Reading a nanobody interface, mutation by mutation

The starting design is a 124-residue nanobody set against a nuclear transport factor 2 family protein from Actinomycetes. Its CDR3 runs along a target strand, while CDR1 and CDR2 meet the target's N-terminal segment.

Target: MPDLPAPAAQAWDAIDRRDWADLRPLLHPYLHWHDRDVALRGRSHVMAHLADHPTPRPPDEVEVRDGQVYRWVRRLLPRPGVRNR

Starting design: QVQLVESGGGSVQAGGSLRLSCAASGSLSSFLATAWFRQAPGKGREGVAVIGNKTDYADAVKGRFTISQDNAKNTLYLQMNSLKPEDTAMYYCAASNFWSARRSAFDFALYNYWGQGTQVTVSS

Here is the predicted structure of the unmutated complex.
Amino acid sequence: MPDLPAPAAQAWDAIDRRDWADLRPLLHPYLHWHDRDVALRGRSHVMAHLADHPTPRPPDEVEVRDGQVYRWVRRLLPRPGVRNR
Amino acid sequence: QVQLVESGGGSVQAGGSLRLSCAASGSLSSFLATAWFRQAPGKGREGVAVIGNKTDYADAVKGRFTISQDNAKNTLYLQMNSLKPEDTAMYYCAASNFWSARRSAFDFALYNYWGQGTQVTVSS
Repeated sequence: MPDLPAPAAQAWDAIDRRDWADLRPLLHPYLHWHDRDVALRGRSHVMAHLADHPTPRPPDEVEVRDGQVYRWVRRLLPRPGVRNR
Repeated sequence: QVQLVESGGGSVQAGGSLRLSCAASGSLSSFLATAWFRQAPGKGREGVAVIGNKTDYADAVKGRFTISQDNAKNTLYLQMNSLKPEDTAMYYCAASNFWSARRSAFDFALYNYWGQGTQVTVSS
């Protein structure tokens, strides 16, 4: 079980519940968001993206500032079975 | 810009006890991890105890040391019992805004806030 820190765990839960009012105060206004090959900046841009997409997997790295999620990073990993042919 | 200041160090005979305190100028509950590290002369800085998602201890201090945190007072503590000469070191309070699924909470590279340290000397 991943042990996400509280602000990130709460943010992920709010995303999964599609509760944008709960989500907004958990995110830093200048949020840096990296979900594999998607890179976004700014809380409003990230929230708009999340509203139009399925719940992402949890992040691999988190940075917090002022009690809010400031960086959210899920790294792009090589997939098993991907071949050049 | 949180400042961390340690106190409570000193000299003690083997078998004795000390309680270290770390006063923070800001909210400790805002960090993802708080920890005590130590460094003996000629050695690297090593993790002693950490409060993150879980509380954990280095094997060398399990059962003897207790980390605790009072968020209302913004103070981190290390209760050190049954002290041994090998516990002699400079003890540092540390805090981190970072979390990684792939790094140990004892990894000093995760910690970006540090106190200046307090000396603990344990004599036979």

Numbering is sequential along each chain, with no antibody scheme. The binder's Asn97, Trp99 and Ala101 form backbone hydrogen bonds with target Val64, Val62 and Asp60, respectively, much as strands pair in a sheet. Binder Leu32 and Asn53 sit near target Pro5 and Asp3.

All structures and effects on binding here are computational calls from a model's assessment of the interface, with nothing measured. Each round mutates the binder and compares it with the incumbent, the best design so far.

Q: Trp99 in CDR3 covers target Asp3 to Pro5 and Asp60 to Val62, and hydrogen-bonds to the Asp3 backbone. What does W99F do?

A: It is predicted to be damaging, and the starting design stays. Phenylalanine keeps Leu4, Pro5 and Val62 but loses Asp3, Asp60 and Glu61. The smaller ring probably spans the two target segments less well.

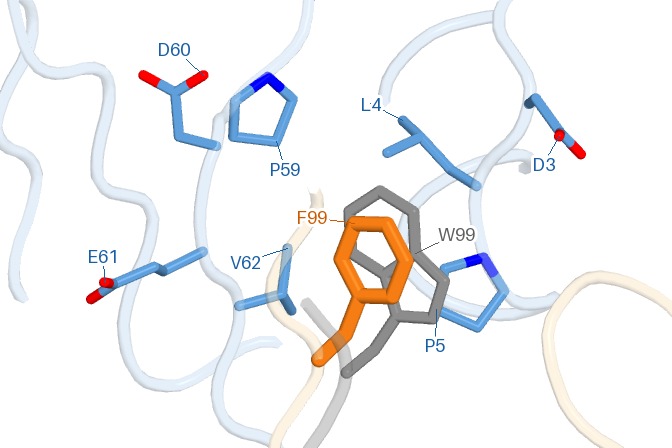
W99F beside target Leu4, Pro5 and Val62, with the old side chain gray, the new one orange and target residues blue. Each close-up shows one of several predicted models, with close polar atoms joined by dashes; the text goes by what most predictions agree on, which may be fewer bonds.

Q: Asn53 in CDR2 hydrogen-bonds to the target's Asp3 backbone, Trp99 bridges both segments, and Ser100 grazes Asp60 and Glu61. How do N53Y, W99S and S100G fare together?

A: The trio is predicted to be strongly deleterious and is dropped. No reliable pose emerges. Losing the large ring is a plausible cause, though the mutations cannot be separated.

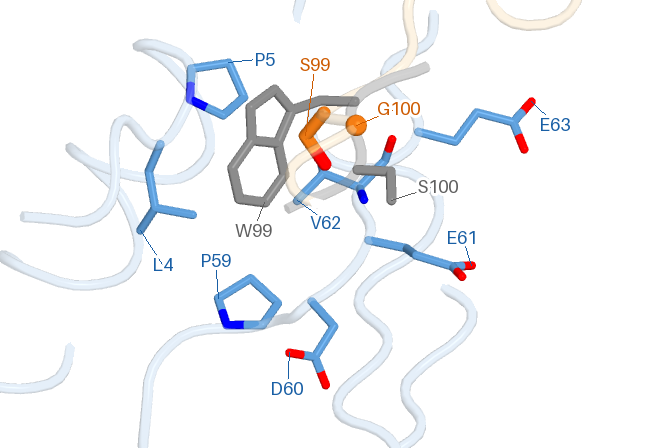
W99S and S100G overlaid on the incumbent's pose, near target Pro5 and Asp60 to Val62.

Q: Ser100 only brushes target Asp60 and Glu61. What about S100P alone?

A: This mutation is predicted to be severely damaging and is discarded. The model cannot place the binder with confidence. Position 100 lies between residues that pair with the target strand, so proline may distort a backbone shape they need.

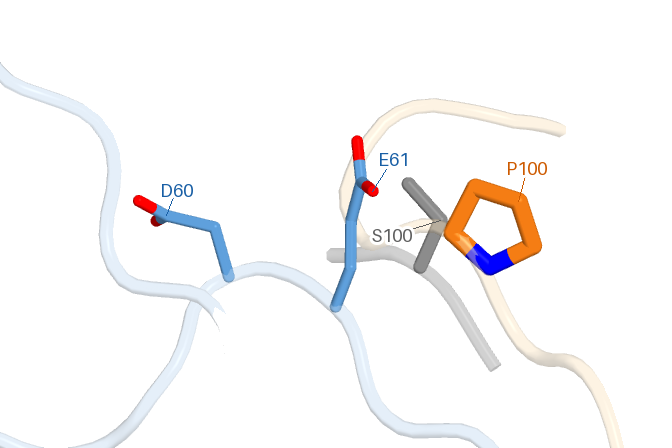
S100P overlaid on the incumbent's pose, beside target Asp60 and Glu61.

Q: Leu32 in CDR1 rests on target Pro5, Pro7 and Val64, Asn53 meets Asp3, and Ala101 pairs with Asp60. What follows from L32F, N53D and A101P?

A: The set is predicted to be highly deleterious and is left behind. Docking becomes uncertain. Any of them could contribute: phenylalanine adds bulk, aspartate brings negative charge toward Asp3, and proline removes a backbone NH.

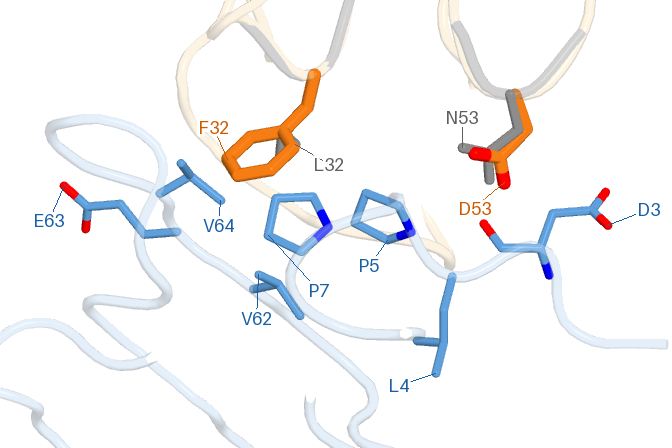
L32F and N53D overlaid on the incumbent's pose, around target Asp3, Pro5, Pro7 and Val64.

Q: In CDR3, Phe98 lies against target Glu63 and Ala101 against Asp60. How does F98D with A101L compare?

A: The pair is predicted to be very damaging, so the incumbent holds. No dependable pose is found. Aspartate might be repelled by this acidic strand, or leucine might crowd it.

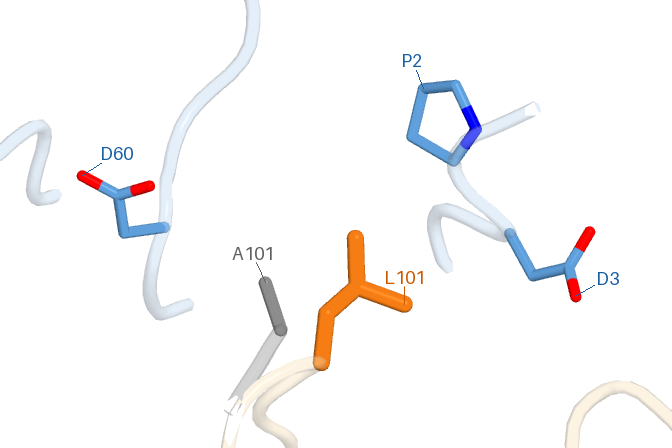
A101L overlaid on the incumbent's pose, near target Pro2, Asp3 and Asp60.

Q: Thr55 in CDR2 and Ala109 in CDR3 make no lasting target contact, while Arg102 skims target Asp60 and Leu77. What happens with T55P, R102G and A109S?

A: Together they are predicted to be deleterious and are not kept. None of the new residues steadily touches the target. The contacts explain little, although removing a positive charge near Asp60 or altering loop shape could matter.

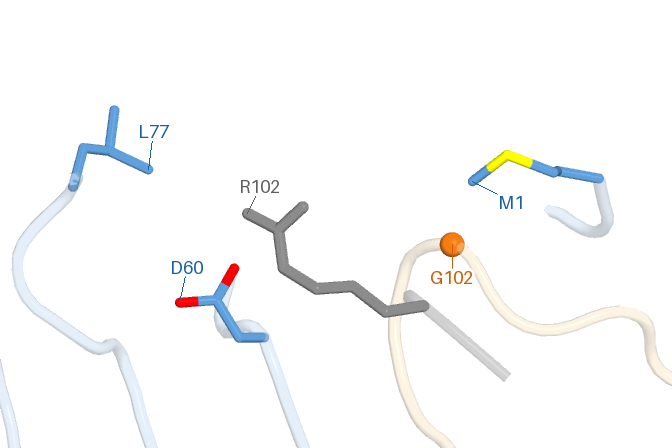
R102G with target Met1, Asp60 and Leu77.

Q: Asn97 pairs with and packs against target Val64, and Phe98 leans on Glu63. What is the effect of N97D and F98P?

A: This combination is predicted to be heavily damaging and is set aside. The binder has no convincing placement. Proline may disturb the strand pairing, and aspartate adds charge to a region already facing acids.

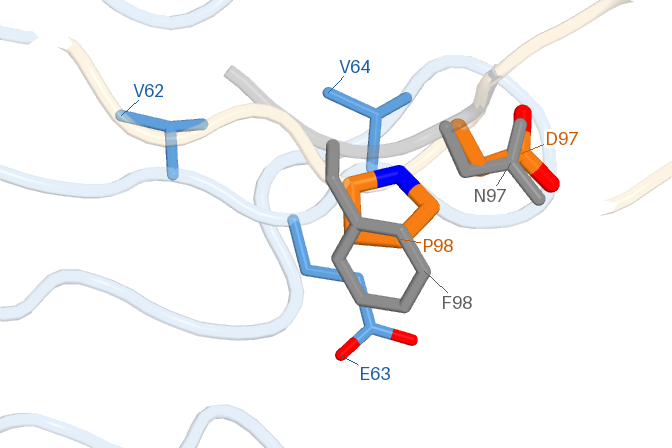
N97D and F98P overlaid on the incumbent's pose, along target Val62, Glu63 and Val64.

Q: Leu32 occupies the target's Pro5, Pro7 and Val64 patch, and Ser100 lightly meets Asp60 and Glu61. How do L32Q and S100W perform?

A: They are predicted to be strongly deleterious, leaving the starting design in place. The pose is unresolved. A polar amide may suit that greasy patch poorly, and tryptophan may be too bulky at 100.

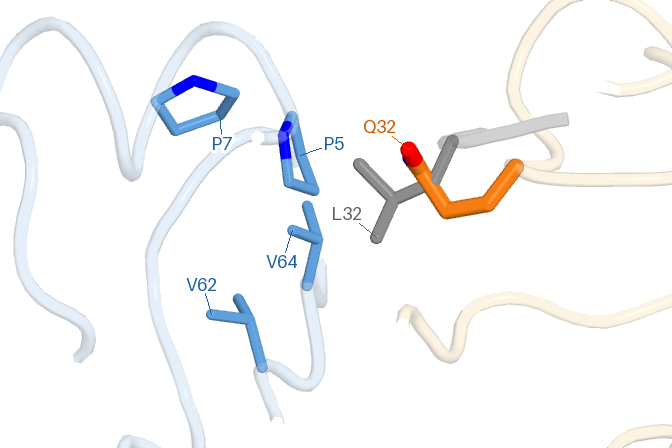
L32Q with target Pro5, Pro7, Val62 and Val64.

Q: Asn53 touches target Asp3 and hydrogen-bonds to its backbone. What does N53S do?

A: It is predicted to be advantageous, and this variant becomes the incumbent. Serine hydrogen-bonds to Asp3 and also packs against Leu4 and Pro5. Its shorter side chain probably lets CDR2 settle closer to the target loop.

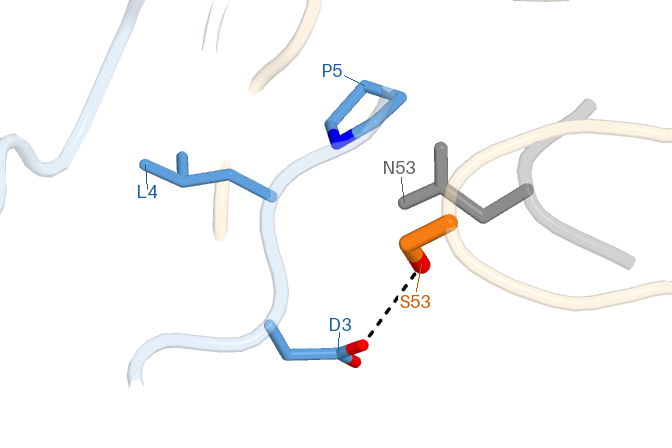
N53S beside target Asp3, Leu4 and Pro5.

Q: Ser30 in CDR1 grazes target Pro7, Val64 and Gly67, and Phe108 in CDR3 has no steady target contact. What comes of S30G and F108L?

A: The pair is predicted to be beneficial, and both mutations join Ser53 in the incumbent. Gly30 grazes the same residues and Leu108 stays off the interface, so their contacts do not explain the gain.

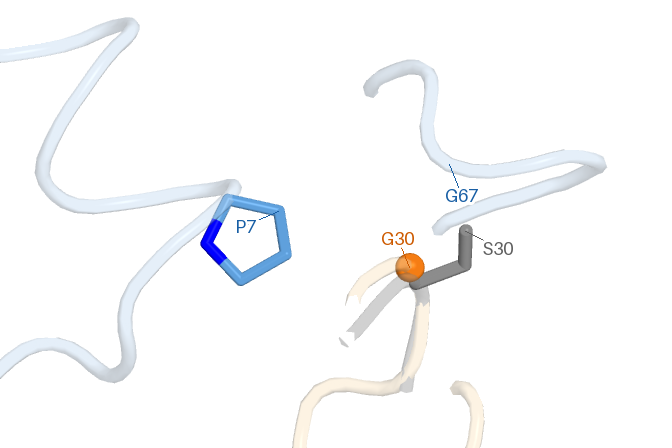
S30G near target Pro7 and Gly67.

Q: In this incumbent, Ser53 nestles against target Asp3, Leu4 and Pro5. How does S53D fare?

A: The mutation is predicted to be severely deleterious, and serine stays. Aspartate still touches Asp3 and Pro5 but loses Leu4. Its negative charge now sits close to that of Asp3, making repulsion the likely reason.

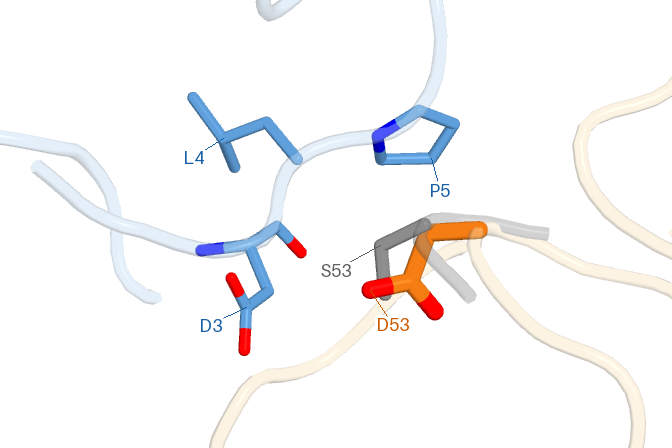
S53D beside target Asp3, Leu4 and Pro5.

Q: Asn97, Phe98 and Ala101 line the target strand at Val64, Glu63 and Asp60. What about N97F, F98T and A101Y?

A: These are predicted to be highly damaging and go no further. The pose shifts, though the backbone bonds at 97 and 101 survive. Thr98 meets Glu61, Tyr101 reaches target Arg79 and Arg83, and binder Arg102 forms a salt bridge with Asp60. Meanwhile position 97 stops packing on Val64, Leu32 loses Pro7 and Val62, and Ser53 loses Pro5. The lost nonpolar packing seems to outweigh the additions.

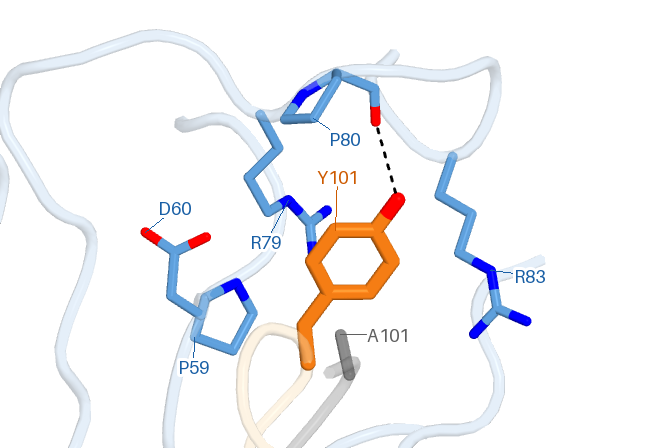
A101Y among target Asp60, Arg79 and Arg83.

Q: Gly30 skims target Pro7, Val64 and Gly67, Gly52 in CDR2 skims Pro5, and Ser53 packs on Asp3 to Pro5. What do G30S, G52A and S53N do?

A: The set is predicted to be deleterious and is not adopted. Ser30 grazes only Val64, and Ala52 has no steady contact. Asn53 hydrogen-bonds to the Asp3 and Leu4 backbones but packs only on Asp3, while Leu32 loses Val62. Looser packing is a possible cause, consistent with the earlier preference for Ser53.

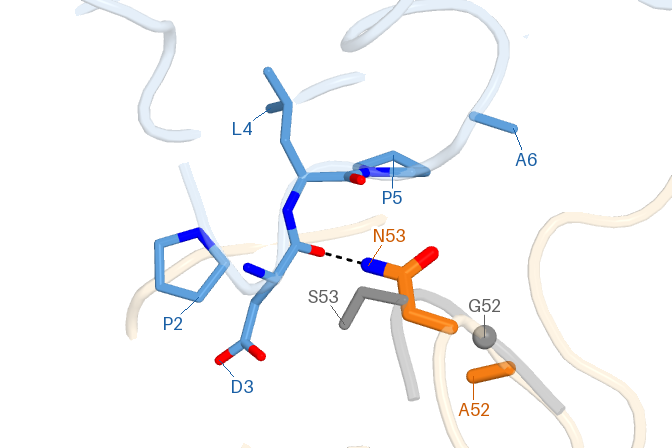
S53N and G52A along target Pro2 to Ala6.

Q: Leu32 contacts target Pro5, Pro7, Val62 and Val64, while Lys54 in CDR2 has no consistent partner. How do L32V and K54E compare?

A: Jointly they are predicted to be damaging, and neither is retained. Val32 keeps only Pro5 and Val64, Glu54 puts negative charge near Asp3, and Ser53 loses Pro5. Shorter reach and repulsion may both contribute.

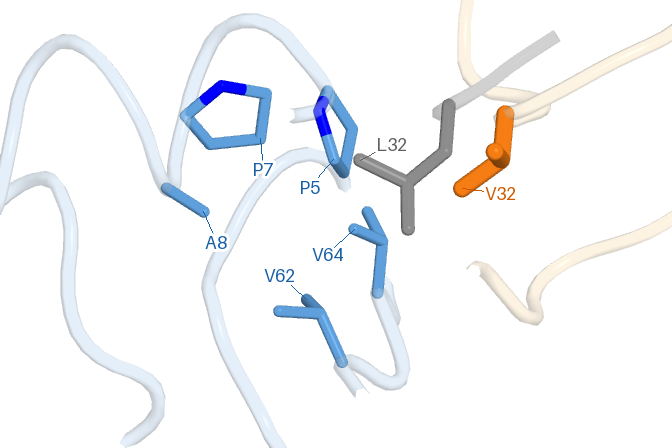
L32V with target Pro5, Pro7, Val62 and Val64.

Q: Gly30 hovers by target Pro7, Val64 and Gly67, Leu32 fills the nonpolar patch, and Asn97 rests on Val64. What results from G30R, L32V and N97G?

A: The combination is predicted to be strongly deleterious and is passed over. Arg30 gains a salt bridge with target Asp66. However, Val32 again misses Pro7 and Val62, Gly97 keeps only its backbone bond, and Ser53 loses Pro5. An added ion pair apparently cannot replace that packing.

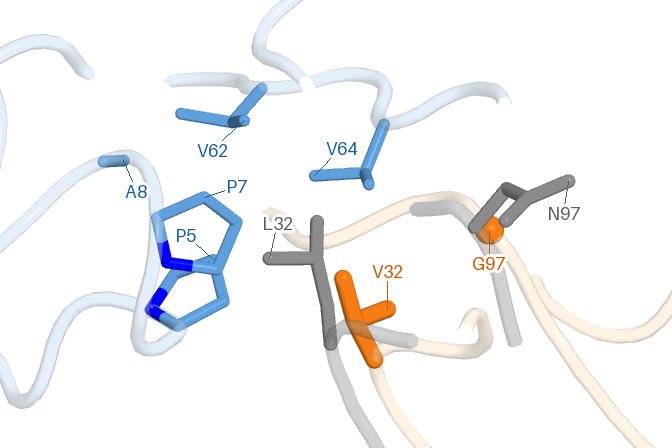
L32V and N97G around target Pro5, Pro7, Val62 and Val64.

Q: Gly30 brushes target Pro7, Val64 and Gly67, its neighbor Phe31 brushes Pro7, and Gly52 brushes Pro5. What happens with G30I, F31Y and G52A?

A: The trio is predicted to be advantageous, and all three enter the incumbent. Ile30 packs on target Asp66 and Gly67, Tyr31 lightly touches Ala6 and Pro7, and Ala52 stays marginally against Pro5. Isoleucine may usefully extend the interface, but no variant isolates its effect.

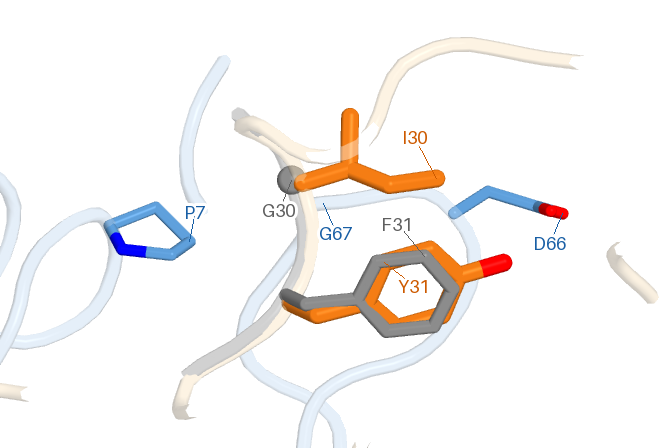
G30I and F31Y near target Pro7, Asp66 and Gly67.

Q: Ser53 now hydrogen-bonds to target Asp3 and packs on Asp3 and Pro5. What does S53R do?

A: It is predicted to be very damaging, so serine remains. Arginine forms a salt bridge with Asp3 and packs on Leu4, hydrogen-bonding to its backbone, while binder Trp99 gains contact with Asp3. Yet position 53 loses Pro5. The contacts hardly explain so large a drop, though this spot may prefer a small residue to a complementary charge.

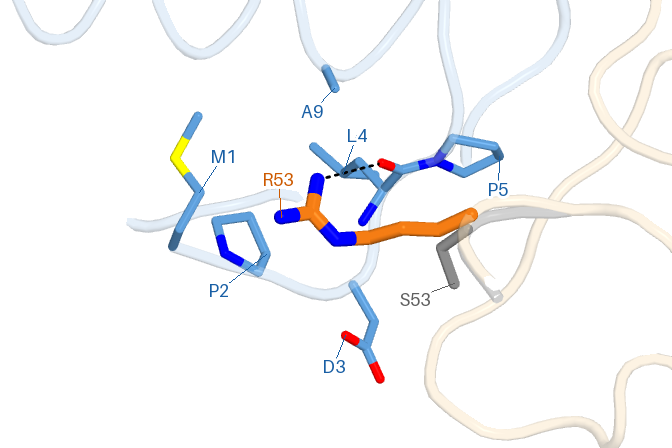
S53R beside target Asp3, Leu4 and Pro5.

Q: Trp99 lies across target Leu4, Pro5 and Asp60 to Val62. How does W99R fare?

A: This swap is predicted to be severely deleterious and is discarded. The model settles on no trustworthy pose. Despite the nearby acids, a flexible charged chain probably cannot replace a broad ring against Leu4, Pro5 and Val62.

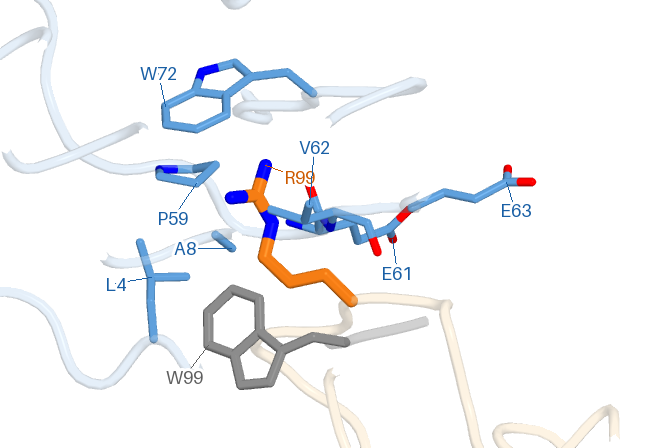
W99R overlaid on the incumbent's pose, near target Leu4, Glu61, Val62 and Trp72.

Q: Lys54 grazes target Asp3, Trp99 spans both segments, and Arg102 sits near the like-charged target Arg75. What about K54R, W99Y and R102I?

A: Together they are predicted to be highly damaging, and the incumbent stands. Arg54 still grazes Asp3, Ile102 leaves the interface, and Ser53 gains Leu4. Tyr99 retains tryptophan's partners and adds a hydrogen bond to the Asp3 backbone. These contacts do not account for the loss.

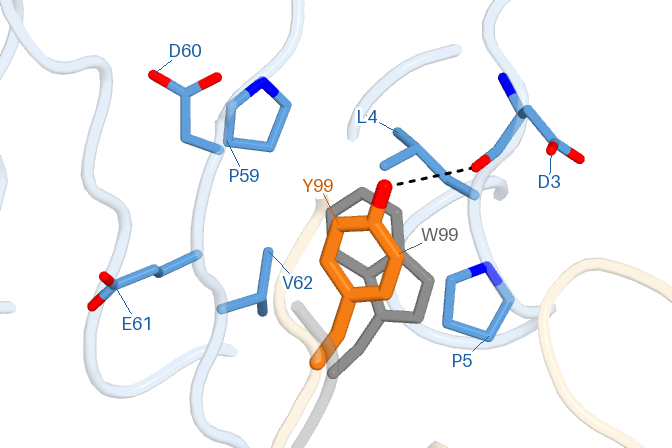
W99Y with target Asp3 to Pro5 and Asp60 to Val62.

The best design overall carries S30I, F31Y, G52A, N53S and F108L. It has a confidently modelled interface and is predicted to be strongly advantageous relative to the start.

Final design: QVQLVESGGGSVQAGGSLRLSCAASGSLSIYLATAWFRQAPGKGREGVAVIASKTDYADAVKGRFTISQDNAKNTLYLQMNSLKPEDTAMYYCAASNFWSARRSAFDLALYNYWGQGTQVTVSS

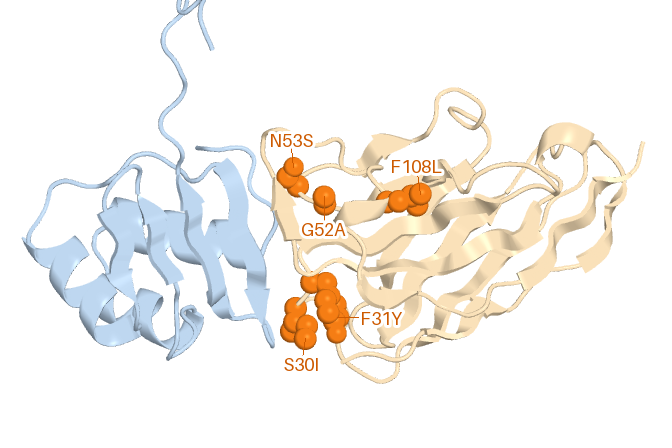
The final complex, with the target pale blue, the binder pale orange and side chains that differ from the start as orange spheres.

For this target, the predictions favor a CDR3 that pairs its backbone with target Asp60, Val62 and Val64 through binder Ala101, Trp99 and Asn97, with Phe98 resting on Glu63. Position 99 is best served by tryptophan, whose broad ring reaches across to target Leu4 and Pro5. Position 53 favors a small, neutral serine beside target Asp3 and Pro5. Leucine at 32 covers the target's proline and valine patch, and isoleucine at 30 adds packing on target Asp66 and Gly67, although the evidence for those two comes from combined mutations.

The predictions disfavor proline in the pairing stretch of CDR3, acidic residues near target Asp3, and shrinking or charging position 99. Although the site is acidic, every variant with a new salt bridge also loses packing and is predicted to bind much less well, so close fit appears to matter more than added charge.